Q: The target is a DUF3006 domain-containing protein from Halobacteria.

Target sequence: MTTHVYTGVVDRIVDDTTAVILLERNGTTIEQLDVPKETLPTDGQHEGAVFEITVRFAIESMEYLPETEVDRKQAAQDRLDGLSKRLGESDDDAESTESQ

Starting minibinder: SDREVAELLEAFERELARNPGLTLEEAPAVMERHGERALALPGVDPEEVPRRFRRAFYRWLRARQ

A: All structures and binding effects here are predictions, with no binder made or measured.

Q: The first trial pairs Glu32Gln with Glu47Leu in the binder. What do these glutamates do, and what happens without them?

A: Glu32 forms a salt bridge with target Arg56 and rests on target Phe57, close to the like charge of Glu60. Glu47 touches target His4, hydrogen-bonds to Tyr6 and pairs with Arg25. Predicted binding is reduced. Gln32 retains only the Phe57 contact, Leu47 lies against target Thr3 and Arg25, and binder Arg51 loses its bridge to target Glu31. Losing charge pairs probably explains it, so the starting design remains the baseline.

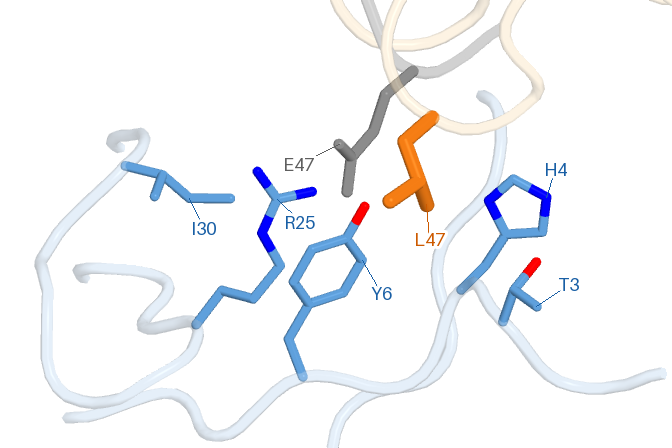
Glu47Leu near target His4, Tyr6 and Arg25, with the old side chain gray, the new one orange and target residues blue. These views use one predicted model apiece and draw its polar contacts as dashes; the discussion ignores those that don't recur across predictions.

Q: What about Glu47Arg with Arg54Leu?

A: Binder Arg54, in the third helix, bridges to target Glu31, lies across Leu33, Val55 and Phe57, and hydrogen-bonds to the Phe57 backbone. Changing it along with Glu47 gives a large predicted loss, with no reliable binding pose. Leucine cannot make those polar bonds, and Arg47 would face target Arg25, so either swap could be responsible.

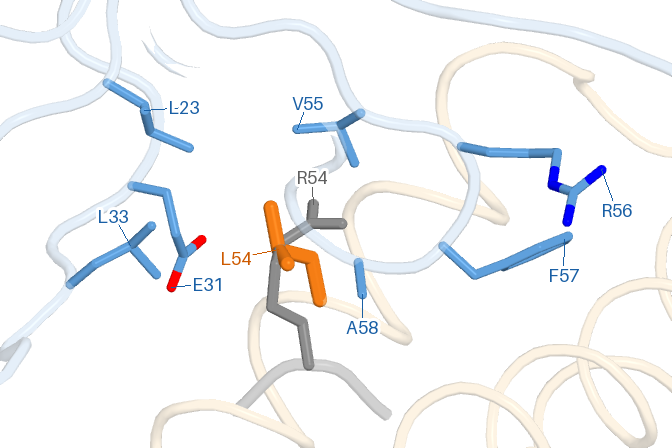
Arg54Leu beside target Glu31, Leu33, Val55 and Phe57.

Q: How do Glu36Leu and Glu47Lys fare?

A: Binder Glu36 is a second partner for target Arg56 and also touches Phe57, while Glu47 pairs with Arg25. These swaps are expected to reduce affinity sharply, and the binder's position becomes uncertain. Removing an acidic partner from each arginine is a plausible cause.

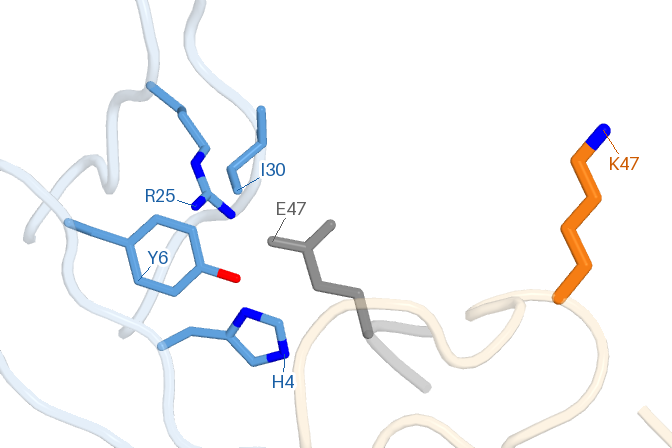
Glu47Lys, overlaid on the earlier pose, near target His4, Tyr6 and Arg25.

Q: Suppose Arg54Tyr comes with Leu61Glu?

A: Arg54 ties the binder to target Glu31, and Leu61 sits against target Pro36. Predicted binding is greatly reduced, with no dependable pose. Tyrosine lacks the positive charge and glutamate is a poor match for a proline ring, so both may contribute.

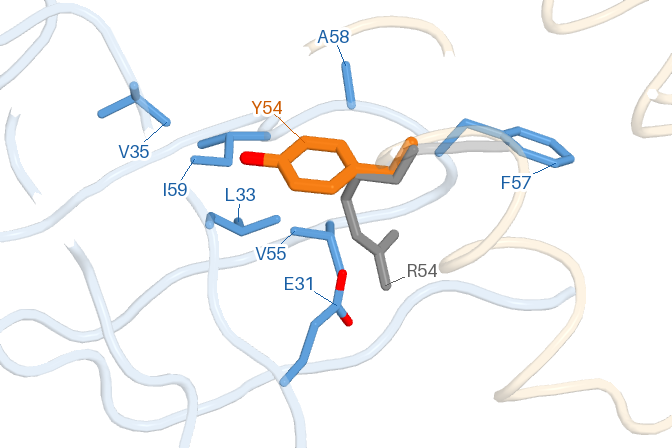
Arg54Tyr, overlaid on the earlier pose, among target Glu31, Leu33, Val55 and Phe57.

Q: What does Glu32Lys do alone?

A: Binder Glu32 lies between an attractive target Arg56 and a repulsive Glu60. Reversing its charge brings a large predicted loss and leaves the complex unsettled. Pairing with Arg56 appears to matter more than any relief near Glu60.

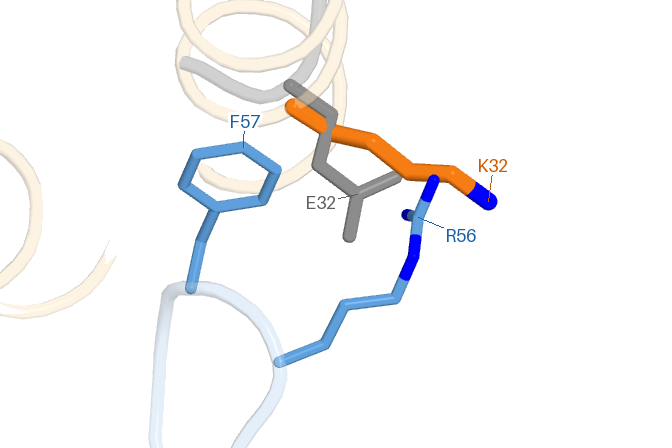
Glu32Lys, overlaid on the earlier pose, by target Arg56 and Phe57.

Q: And Arg54Gln together with Arg62Lys?

A: Binder Arg54 reaches target Glu31 and the Phe57 backbone, and Arg62 leans on target Asp34. Predicted affinity falls steeply, and no clear pose emerges. Glutamine is probably too short and neutral to replace Arg54, though the lysine's share is unknown.

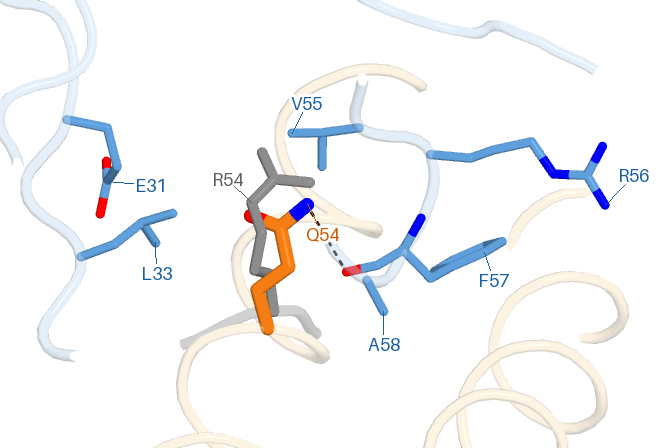
Arg54Gln near target Glu31, Leu33, Val55 and Phe57.

Q: The next trial combines Glu32Gly and Tyr58Lys. What is at stake?

A: Besides the Glu32 bridge to target Arg56, binder Tyr58 covers target Leu33, Val35, Ala58 and Ile59 and hydrogen-bonds to the Ile59 backbone. The result is a large predicted loss, without a trustworthy pose. Lysine would put a charge on a nonpolar patch, while glycine drops the bridge and may loosen the helix.

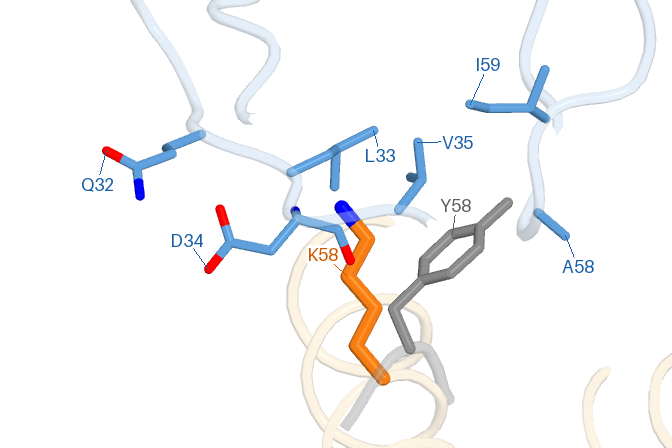
Tyr58Lys, overlaid on the earlier pose, by target Leu33, Val35, Ala58 and Ile59.

Q: What follows from Glu32Arg plus Arg54Gln?

A: These binder positions supply the salt bridges to target Arg56 and Glu31, respectively. Predicted binding is much reduced, and the binder cannot be placed with confidence. Neither new residue can form the old bridge, which likely explains the drop.

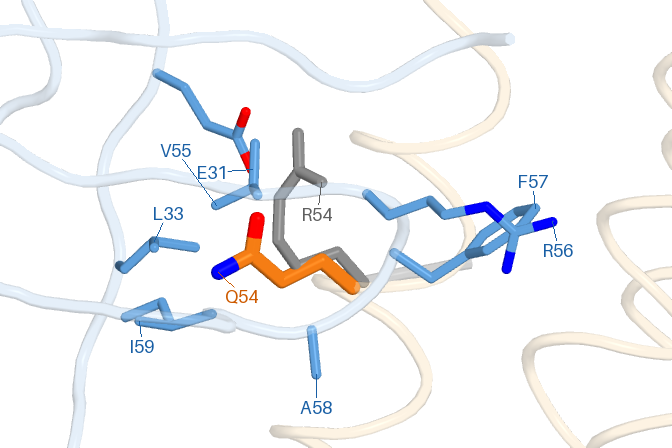
Arg54Gln, overlaid on the earlier pose, near target Glu31, Val55 and Phe57.

Q: How about Arg51Lys?

A: Binder Arg51 rests against target Glu31 and forms a salt bridge with it. Predicted binding is essentially unchanged. Lys51 still touches Glu31 and trades the bridge for a hydrogen bond to the target Ile30 backbone, perhaps an even exchange. The baseline keeps Arg51.

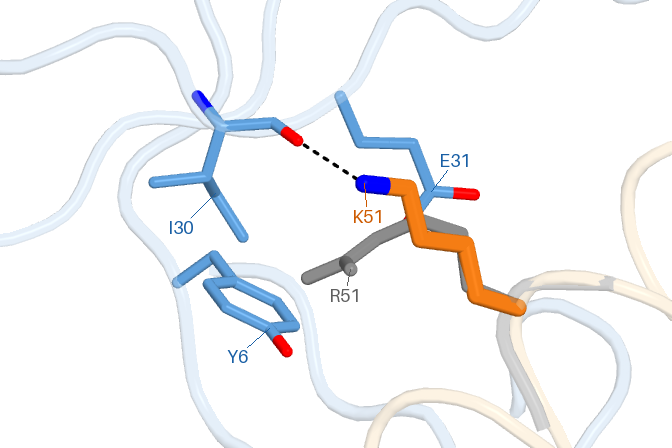
Arg51Lys with target Tyr6, Ile30 and Glu31.

Q: And Phe53Leu?

A: Binder Phe53 only grazes target Phe57. The swap is expected to reduce affinity severely, leaving no convincing pose. So faint a contact does not explain this; the ring may instead support the binder's own fold.

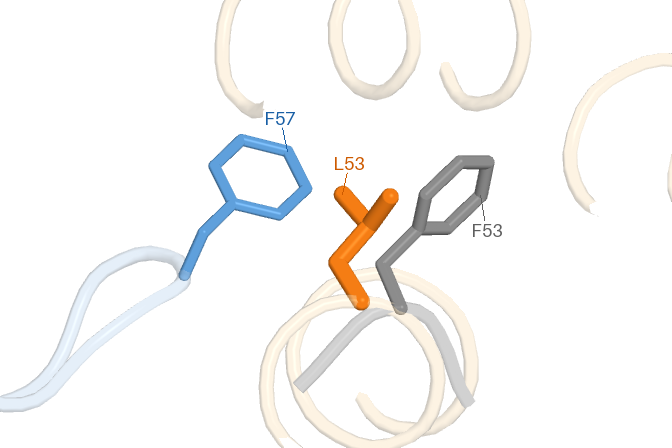
Phe53Leu, overlaid on the earlier pose, next to target Phe57.

Q: What happens with Glu36Asp and Arg54Val?

A: Binder Glu36 pairs with target Arg56, and Arg54 spans target Glu31 to Phe57. There is a large predicted loss, and the pose is unresolved. Aspartate preserves the charge, so suspicion falls on valine, which is short, nonpolar and unfavorable in helices.

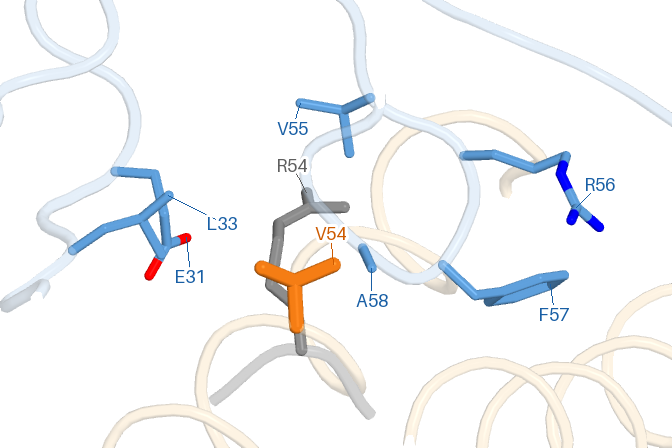
Arg54Val facing target Glu31, Leu33, Val55 and Phe57.

Q: And if Arg54Val is paired with Gln65Ile?

A: Alongside the Arg54 contacts, this alters the binder's terminal Gln65, which touches target Pro36. Predicted binding is far weaker, with no well-defined complex. Losing Arg54 is the likelier cause, although the isoleucine's effect cannot be separated.

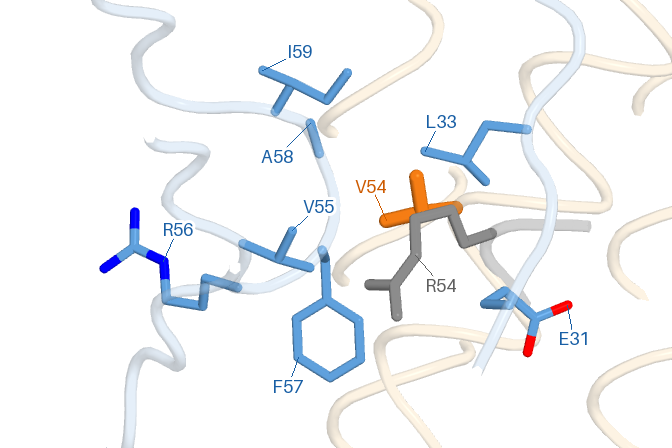
Arg54Val near target Glu31, Leu33, Phe57 and Ile59.

Q: What do Glu32Met and Glu47Gln give?

A: The binder's two glutamates pair with target Arg56 and Arg25. Replacing them is expected to reduce affinity greatly, and no credible pose remains. The new side chains are similar in size but neutral, suggesting that shape alone is insufficient.

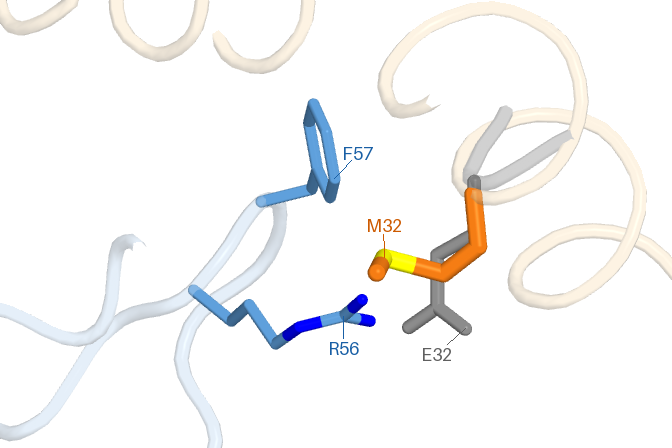
Glu32Met, overlaid on the earlier pose, beside target Arg56 and Phe57.

Q: What about Arg54Lys by itself?

A: Binder Arg54 combines a bridge to target Glu31, a backbone hydrogen bond and nonpolar packing. The swap causes a large predicted loss, with the binding mode in doubt. Since the charge is retained, the site seems to need arginine's reach and its flat tip with several hydrogen-bond donors.

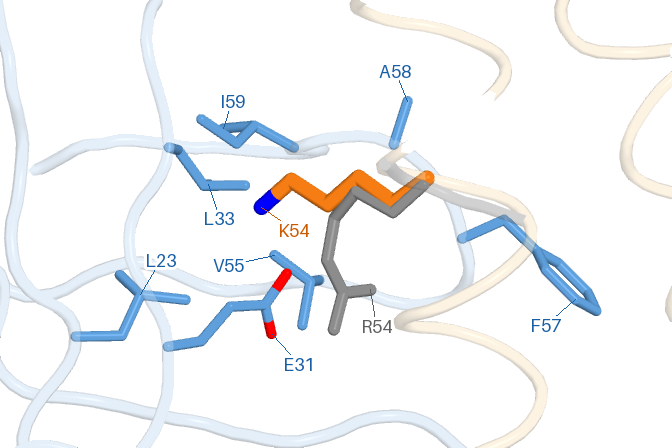
Arg54Lys among target Glu31, Leu33, Val55 and Phe57.

Q: How does Glu36Asp do with Leu39Met?

A: Both old residues, in the binder's second helix, touch target Phe57, and Glu36 also bridges to Arg56. This is a predicted gain, and it becomes the baseline. Asp36 keeps the bridge but leaves Phe57, while Met39 stays on that ring. Binder Phe53 now packs against it too, and the binder's Pro46 backbone hydrogen-bonds to target His4. The pair may allow a closer fit, though neither swap can be credited alone.

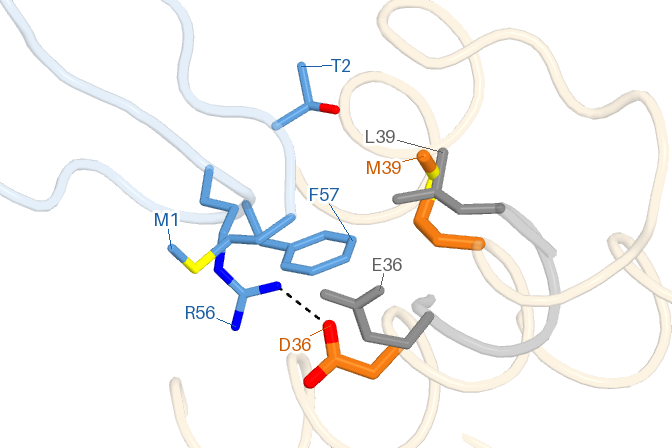
Glu36Asp and Leu39Met near target Arg56 and Phe57.

Q: From that baseline, what about Pro28Gln and Ala40Arg?

A: Neither binder Pro28 nor Ala40 makes lasting contact with the target. Predicted binding is improved, and both swaps join the baseline. Gln28 touches target Ala58 and hydrogen-bonds to Glu60, while Arg40 has no consistent target partner. The glutamine's contacts could explain the gain, but an indirect effect of Arg40 is possible.

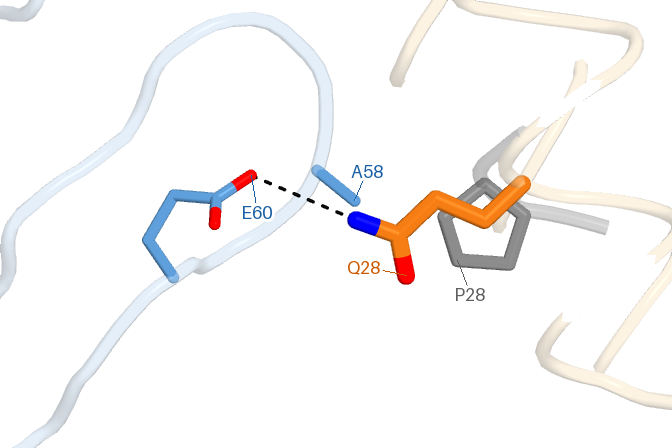
Pro28Gln with target Ala58 and Glu60.

Q: And Leu24Arg?

A: Binder Leu24 has no persistent contact with the target. The swap is expected to enhance affinity and is carried into the baseline. Arg24 also stays off the interface, but binder Arg54 and Gln65 gain hydrogen bonds to the backbones of target Arg56 and Thr17, respectively. The effect looks indirect, perhaps a shift in the helices or greater attraction to an acidic target.

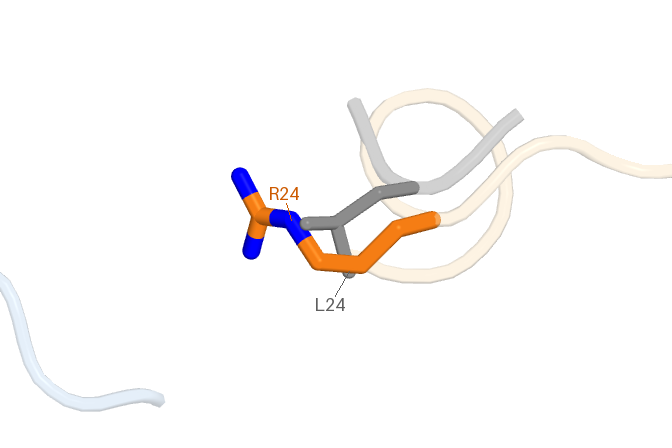
Leu24Arg, with no target residue near enough to be drawn.

Q: What does Glu32Arg do on this baseline?

A: Binder Glu32 still bridges to target Arg56 and touches Phe57, with Glu60 nearby. Predicted binding is drastically reduced and the pose becomes unreliable, so Glu32 stays. As with lysine, a positive charge facing Arg56 is the probable problem.

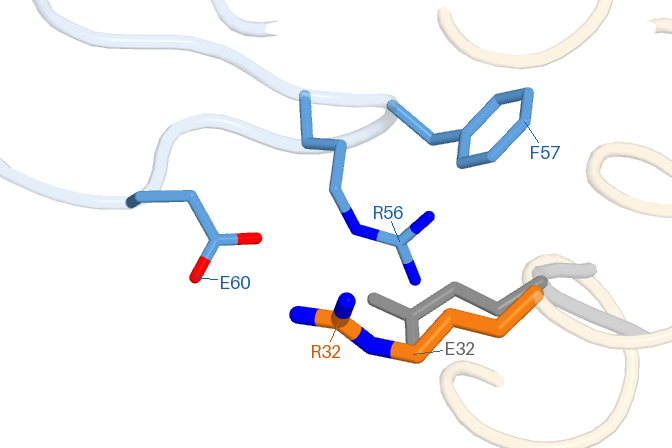
Glu32Arg, overlaid on the earlier pose, near target Arg56, Phe57 and Glu60.

Q: Which design is best overall?

A: The one carrying Leu24Arg, Pro28Gln, Glu36Asp, Leu39Met and Ala40Arg. Its predicted binding is far better than the start's, and its interface is modelled with confidence. Gln28 still touches target Ala58 there, though its hydrogen bond to Glu60 does not persist.

Final sequence: SDREVAELLEAFERELARNPGLTREEAQAVMERHGDRAMRLPGVDPEEVPRRFRRAFYRWLRARQ

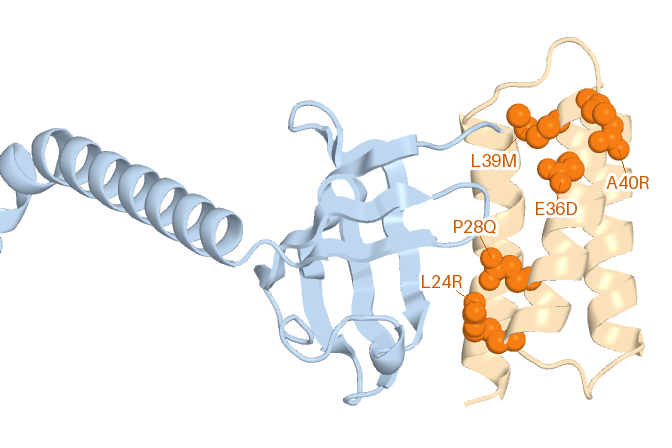
The final complex, with the target pale blue, the binder pale orange and side chains that differ from the start as orange spheres.

Q: What does this target want from a binder?

A: The predictions favor matched charges around a nonpolar center. Binder position 54 needs arginine to reach target Glu31 and the backbone of Arg56 and Phe57; even lysine falls short. Acids at binder positions 32 and 36 suit target Arg56, and Glu47 suits target Arg25 and Tyr6, although 36 and 47 change only in paired swaps. Binder position 51 accepts arginine or lysine.

Binder Met31, Met39, Pro50 and Phe53 surround target Phe57, binder Tyr58 covers target Val35, Ala58 and Ile59, and binder Leu61 meets target Pro36. The predictions favor keeping these packing residues and refining the edges, as with Gln28 and Arg40 together, or Arg24. They argue against replacing Arg54, shrinking Phe53 to leucine, stripping away the interface acids or placing a positive charge at position 32.